Nanobody variants against a Chryseobacterium cupin domain-containing protein

Target sequence: MGKSYLAPLTSNKDVNVPLSNVTFEPGCRNNWHSHTGGQLLIVVGGEGLYQERGKPVRRLKPGDIVEIAPNVEHWHGATADNWFSHLATNGNPQTNQNIWLEAVSDEEFAEANKK

Starting nanobody, numbered sequentially along the chain: QVQLVESGGGSVQAGGSLRLSCAASGSISSFDQIGWYRQAPGKQRELVAAILSSGGTYYADFVKGRFTISRDNAKNTVYLQMNSLKPEDTAVYYCKAIRERPGRIFELIDYWGQGTQVTVSS

Structure prediction before any mutation:
């Protein structure tokens, strides 16, 4: 079980940079997925994990920035033991689409948590 | 509860074609993503193709150029046209529909069909 929470932070459509805070409970992670417009993550709290398909896991801490290129398959979430909070905005927000793939298994997640 | 019913599976010789159908009990336009997965004996389910609410499509690398996903909103049906079939395409094919859970992005609600067998003989 895992829950994530979205808090929209911006509302001005003429600025056209929708920004949200996303918070993950300990052990919560999203599925493998991609964004057709790409995405920017800005870590603001806790401890997170990020992984692109075929690459090693990256641990995230406050102040880190993740630039996720269009169509790159990835996942992210909190570590097993800590909350994780980041800001998010998608590139090309008017046309961006998310493509959801498989879940991150408990085995993959346990491996990702190893230092 | 949404019901998804697959049909169109069967046996075919290598090089042949099949058209799979996934009929939904509700409007398919209400899903963020609907698509086809397959599971060969002893293997995990893997995504084959998906169609997004926007109409955009995704294809796994192993099927690009041979399969085409489409939808008919009036019939609440998604199709997978499978051409140039190979023995490696032998599997149970499942329809899956996905909705993002309201208010909790990245939390998905999944709906699965029961599967339809595709067998491709050499």
């Amino acid at each position: 079980m895992g829950k994530s929470y979205l808090a929209p932070l911006t509302s001005n459509k003429d600025v056209n940079v929708p920004l949200s805070n996303v918070t993950f409970e300990p052990g919560c992670r999203n599925n493998w997925h991609s964004h057709t417009g790409g995405q920017l993550l800005i870590v603001v709290g806790g401890e997170g994990l990020y992984q692109e398909r075929g690459k090693p896991v990256r641990r995230l801490k406050p102040g880190d920035i993740v630039e996720i290129a269009p169509n790159v398959e990835h996942w992210h979430g909190a570590t097993a033991d800590n909350w994780f909070s980041h800001l998010a905005t998608n590139g090309n927000p008017q046309t961006n689409q998310n493509i959801w793939l498989e879940a991150v298994s408990d085995e993959e997640f346990a491996e990702a948590n190893k230092k | 509860q949404v019901q998804l019913v697959e049909s169109g599976g069967g046996s075919v010789q290598a090089g042949g074609s099949l058209r799979l159908s996934c009929a939904a009990s509700g409007s398919i336009s209400s899903f963020d993503q609907i698509g086809w997965y397959r599971q060969a004996p002893g293997k995990q389910r893997e995504l084959v193709a998906a169609i997004l609410s926007s109409g955009g499509t995704y294809y796994a690398d192993f099927v690009k150029g041979r399969f085409t996903i489409s939808r008919d909103n009036a019939k609440n049906t998604v199709y997978l046209q499978m051409n140039s079939l190979k023995p490696e395409d032998t599997a149970v094919y499942y329809c899956k529909a996905i909705r993002e859970r309201p208010g909790r992005i990245f939390e998905l609600i999944d709906y699965w069909g029961q599967g339809t067998q595709v067998t491709v003989s050499s």

All complexes here are computer models, and the binding outcomes are predicted from them, not measured.

Variant 1. G103R changes a CDR3 glycine of the binder that only grazes target L6. The predicted outcome is a more stable complex, and this variant becomes the template. R103 makes a main-chain hydrogen bond with target L6 and rests against P8, while binder E100 gains a hydrogen bond to target N98. Replacing the flexible glycine may steady the loop beside this target strand.

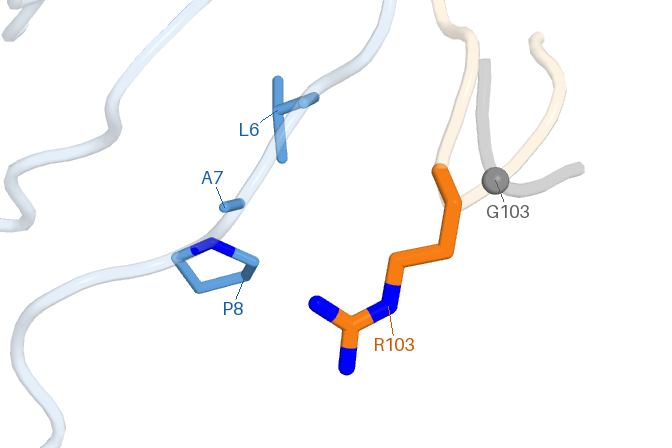
G103R beside target L6, A7 and P8, with the old side chain in gray, the new one in orange and target residues in blue. These views use one predicted model apiece and draw its polar contacts as dashes; the description keeps to bonds found in a majority of the models.

Variant 2. Y58N/E100P/R103I/F106L spans CDR2 and CDR3. Binder Y58 hydrogen-bonds to target E73 and lies on I99 and L101, and binder E100 bonds to target N98 and W100. Binder R103 meets target L6 and P8, and binder F106 sits against target V22, F24, N30 and W100. The swaps greatly weaken predicted binding, leaving no reliable placement of the binder. Losing two aromatic rings and a carboxylate could explain this, but their effects cannot be separated.

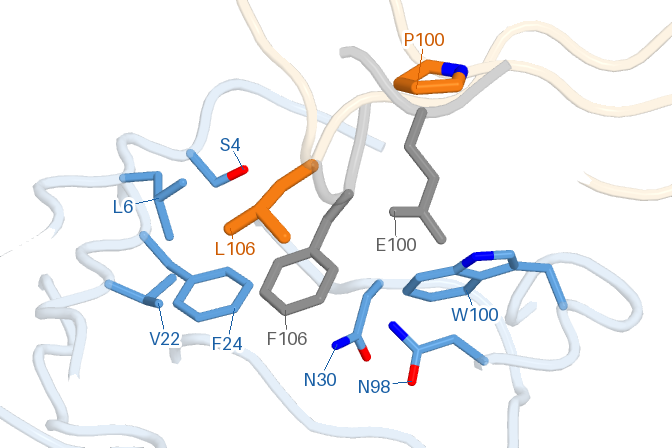
F106L and E100P with target L6, V22, F24, N30, N98 and W100.

Variant 3. L52K/Y58M/L108F replaces the binder's CDR2 contacts with target Q97, I99, L101 and E73, along with a CDR3 leucine lying on target W100. In silico, affinity should fall sharply, and the binder has no dependable position. Lysine may be a poor neighbour for the nonpolar target I99, and methionine lacks tyrosine's ring and hydroxyl.

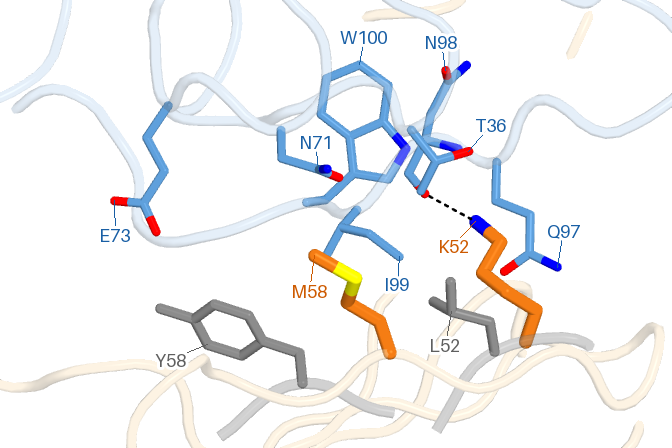
L52K and Y58M with target E73, Q97, I99 and W100.

Variant 4. S53A/E100R alters a CDR2 serine that brushes target Q97 and the CDR3 glutamate bonded to target N98 and W100. Under this variant, interaction is predicted to be strongly disfavoured, and the docking is uncertain. The charge reversal is the likelier cause, since arginine's side chain cannot accept hydrogen bonds as a carboxylate does.

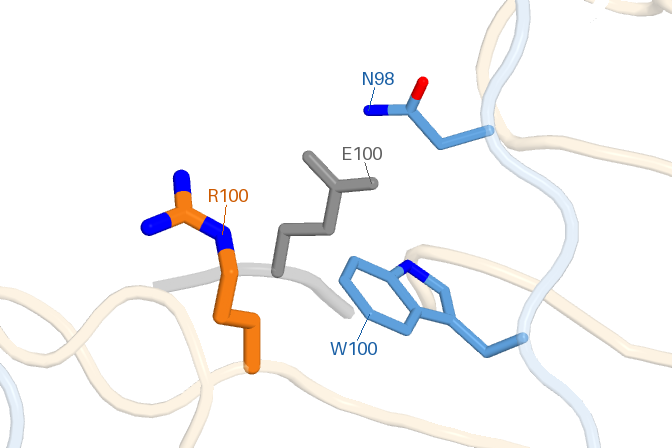
E100R with target N98 and W100.

Variant 5. E100P/R103G/I105V replaces the same glutamate, restores glycine where binder R103 meets target L6 and P8, and shortens an isoleucine that leans on target L6. The computed outcome is a heavily destabilized complex with no settled arrangement. The starting design docks with G103, so suspicion falls more on the proline, which removes the carboxylate and restricts the backbone.

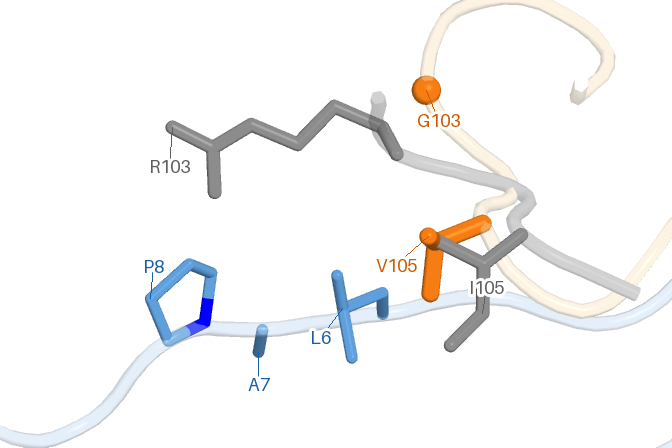
R103G and I105V with target L6, A7 and P8.

Variant 6. Q33V/L52H/P102G touches all three CDRs. Binder Q33 lies against target W100 and hydrogen-bonds to its backbone, binder L52 covers target Q97 and I99, and binder P102 skims target L6. Modelled binding weakens greatly, and no trustworthy complex emerges. Valine cannot make the glutamine's side-chain bond, though the more polar histidine or a looser CDR3 may also contribute.

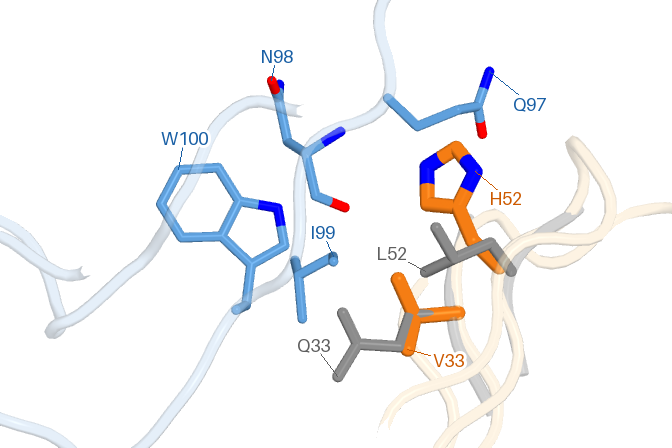
L52H and Q33V, laid onto the template's pose, with target Q97, I99 and W100.

Variant 7. Q33V/L108W changes two binder residues that both contact target W100, the glutamine also bonding to its backbone. In silico, the pair should lower affinity steeply, and the binder's position is unresolved. The missing amide is again a plausible cause, and a second tryptophan may crowd the target's own.

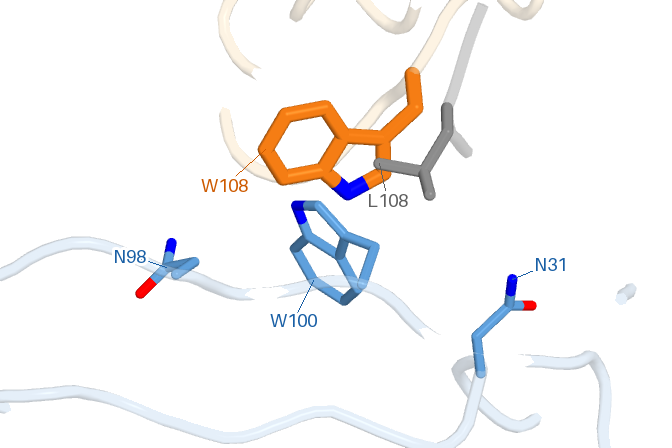
L108W, laid onto the template's pose, with target N31, N98 and W100.

Variant 8. I105A/F106N replaces two hydrophobic CDR3 residues, the first against target L6 and the second against target V22, F24, N30 and W100. Interaction is predicted to be favoured, and this variant becomes the template. Both new residues hydrogen-bond to target S4 through their backbones. Binder N106 adds side-chain bonding to S4 and contacts target C28 and N30, while binder I98 loses touch with target W100. Polar pairing with the target strand appears to outweigh the lost hydrophobic contact, though neither swap is tested alone.

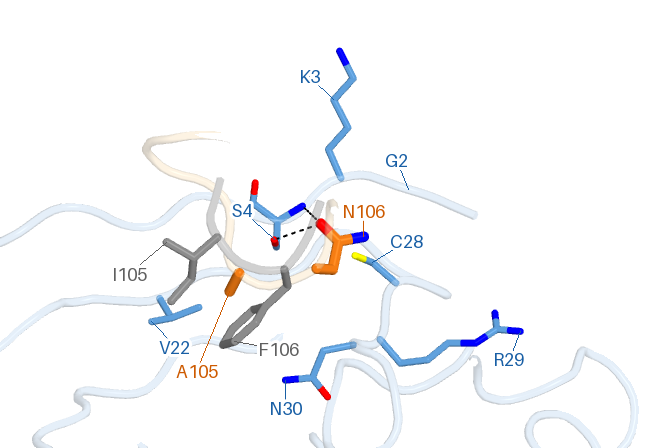
F106N and I105A with target K3, S4, V22, C28 and N30.

Variant 9. L52F/R104D/A105K/L108A changes the binder leucine on target Q97 and I99, an arginine near the like-charged target K3, the alanine bonded to target S4 and the leucine on target W100. The predicted outcome is a much less stable complex, without a credible docking. Any relief of repulsion from K3 may be outweighed by a long lysine beside the strand or by lost cover on W100.

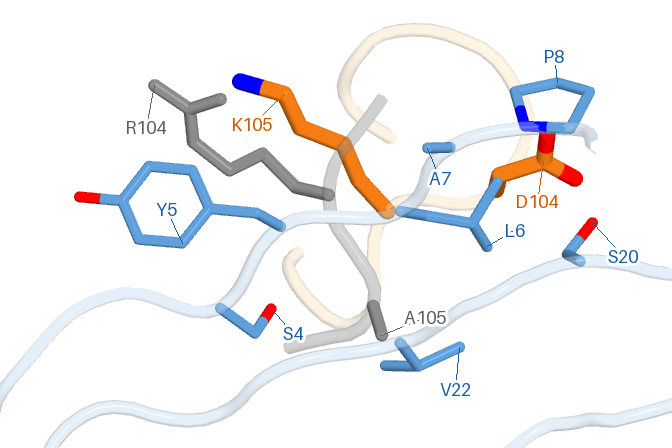
A105K and R104D, laid onto the template's pose, with target S4, Y5, L6 and P8.

Variant 10. Q33V/L52K/R104F/L108Y replaces the binder's Q33 bond to the target W100 backbone, its leucines on target Q97, I99 and W100, and its arginine near target K3. Expected binding is far weaker, and the model cannot place the binder with confidence. Q33V and L52K have each appeared in earlier losses, but always with other swaps, so neither can be singled out.

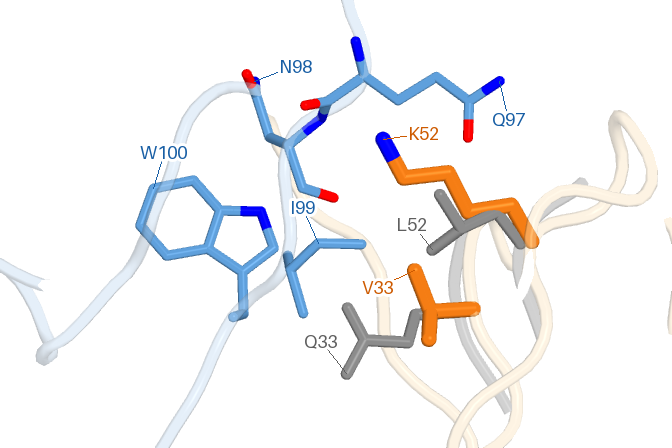
L52K and Q33V, laid onto the template's pose, with target Q97, I99 and W100.

Variant 11. Q33R/A105R/N106Q/L108I alters two binder residues that meet target W100, Q33 and L108, and the pair hydrogen-bonded to target S4. In silico, affinity should drop a long way, with no well-defined complex. Longer side chains at binder 105 and 106 may disturb the close approach to S4, and arginine may not reproduce the geometry of binder Q33.

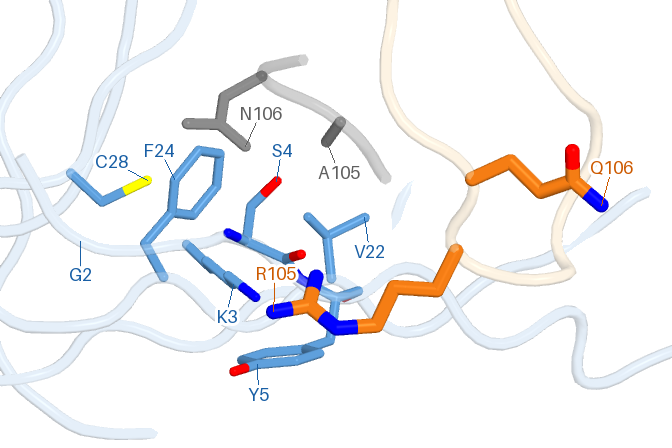
N106Q and A105R, laid onto the template's pose, with target K3, S4, V22 and C28.

Variant 12. Q33L/Y58N/A105K changes the binder residues bonded to target W100, E73 and S4, respectively. The tyrosine also covers target I99 and L101. Under this variant, modelled interaction is heavily disfavoured and the placement is unreliable. Leucine has no amide and asparagine offers little nonpolar surface, so the hold on target residues 99 to 101 probably suffers.

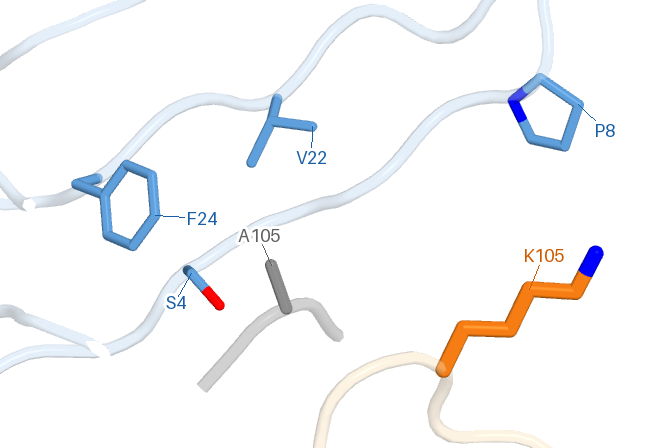
A105K, laid onto the template's pose, with target S4, P8, V22 and F24.

Variant 13. S54P/E100D replaces a CDR2 serine that now hydrogen-bonds to target Q97 and shortens the CDR3 glutamate that touches and bonds to target W100. The computed outcome is severe destabilization, with no firm binding position. Proline removes the hydroxyl and aspartate has less reach, and either might be responsible.

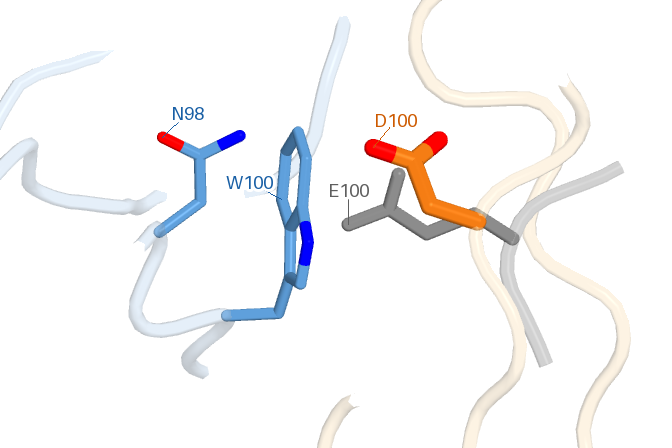
E100D, from S54P/E100D, with target N98 and W100.

Variant 14. E100D alone shortens the binder side chain bonded to target W100 by one methylene, keeping its charge. It greatly weakens predicted binding, again leaving the docking in doubt. This swap is therefore enough to cause a loss in this template, perhaps because the loop as arranged here holds the shorter acid too far from W100.

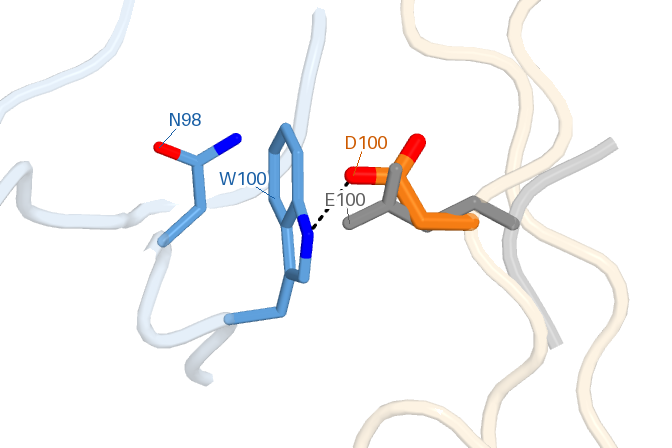
E100D with target N98 and W100.

Variant 15. R99N/E100D/N106G/D110S combines that shortening with removal of the binder N106 side chain, which meets target S4, C28 and N30. Binder R99 and D110 have no lasting target contact. In silico, the set should raise affinity, and it becomes the template.

The binder shifts on the target. Its D100 touches and hydrogen-bonds to target N98 and W100, and its G106 pairs backbones with target L6. Framework Y37 bonds to the target L101 backbone, framework L47 contacts that leucine, and framework Q44 reaches target S105. The binder loses the Y58 bond to E73, the R103 bond to L6 and the L52 contact with I99, while N99 and S110 stay clear of the target. The companion swaps may let CDR3 settle where aspartate fits, but none can be credited individually.

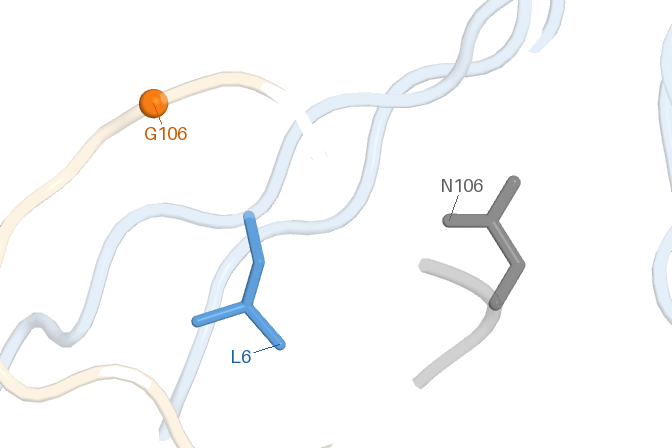
N106G with target L6, the previous binder laid onto the new pose.

Variant 16. L52F/S53F/R104Q changes two CDR2 residues, L52 against target Q97 and S53 just reaching it, and a CDR3 arginine at the fringe of target L6 and P8. Interaction is expected to be favoured, and this variant becomes the template. Binder F52 spans target Q97 and I99, F53 makes no persistent contact, and Q104 remains peripheral. Binder Y37 gains packing against target L101, while binder Q44 leaves target S105 and binder S54 loses its bond to target Q97. The larger ring at 52 plausibly restores cover on I99, although it is not isolated and also appears in the unfavourable variant 9.

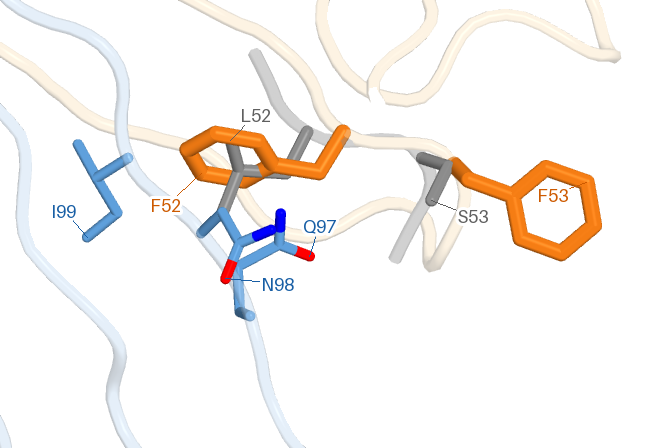
L52F and S53F with target Q97, N98 and I99.

Variant 17. I98F/D100H/G106V replaces the binder isoleucine on target W100, the aspartate bonded to target N98 and W100, and the glycine paired with target L6. The modelled outcome is a strongly destabilized complex with no convincing arrangement. All three side chains grow and the acid is lost, so crowding and broken hydrogen bonds are both possible causes.

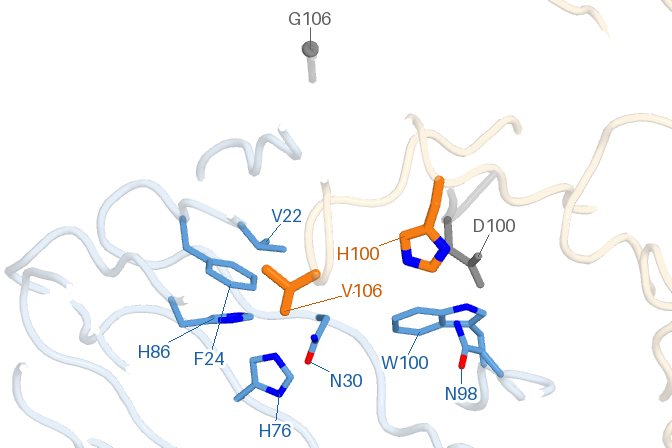
G106V and D100H, laid onto the template's pose, with target V22, F24, N30, N98 and W100.

Variant 18. D32N/S54D/I98A changes two binder residues in slight contact with target Q97 and trims the isoleucine on target W100. The swaps weaken predicted binding by a wide margin. Binder D54 still grazes Q97, but N32 and A98 make no steady contact. Binder Q33 loses its bond to the target W100 backbone, and binder Y37 loses both its bond and its packing with target L101. Removing the bulk at binder 98 may loosen this whole stretch, though the other swaps could contribute.

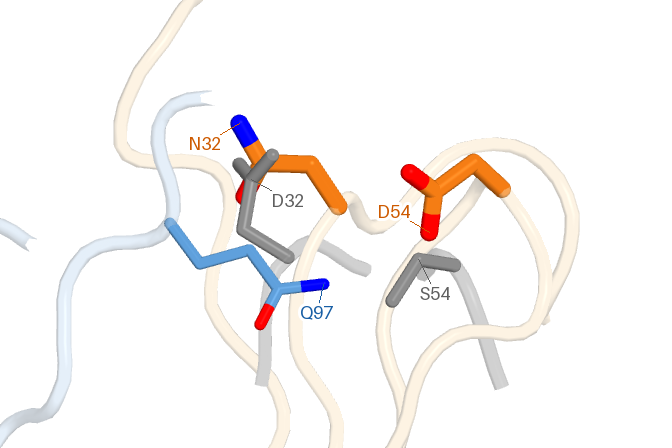
S54D and D32N with target Q97.

The best design overall is variant 16, predicted to bind far better than the start and modelled with a confident interface. It carries L52F/S53F/R99N/E100D/G103R/R104Q/I105A/F106G/D110S.

Final sequence: QVQLVESGGGSVQAGGSLRLSCAASGSISSFDQIGWYRQAPGKQRELVAAIFFSGGTYYADFVKGRFTISRDNAKNTVYLQMNSLKPEDTAVYYCKAINDRPRQAGELISYWGQGTQVTVSS

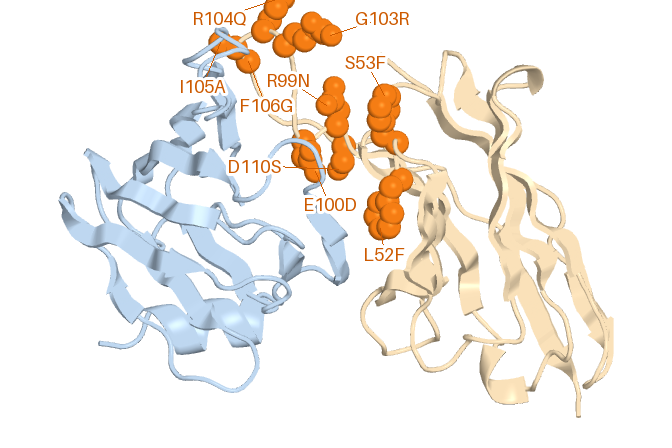
The final complex, with the target in pale blue, the binder in pale orange and side chains that differ from the start as orange spheres.

The predictions favour a binder that holds two stretches of this target. Around target Q97 to L101, they favour an acid at binder 100 bonding to N98 and W100, with its length matched to the loop: aspartate succeeds only alongside the other swaps of variant 15. Binder Q33 and Y37 supply polar groups for the target backbone, and binder I98 gives nonpolar cover to W100. The hydrophobic binder residues F52, Y58 and L47 cover target I99 and L101.

Along target K3 to A7, the predictions favour close main-chain pairing with CDR3. In the final model, binder G106 bonds to target L6 and binder L108 to target S4, with binder P102, A105 and E107 resting along the same stretch. Small residues at binder 105 and 106 suit this arrangement.

The models suggest avoiding loss of the acid at binder 100, replacement of binder Q33 or Y58, lysine or histidine at 52, and long basic residues at 105. These cautions are inferences from swaps made in combination.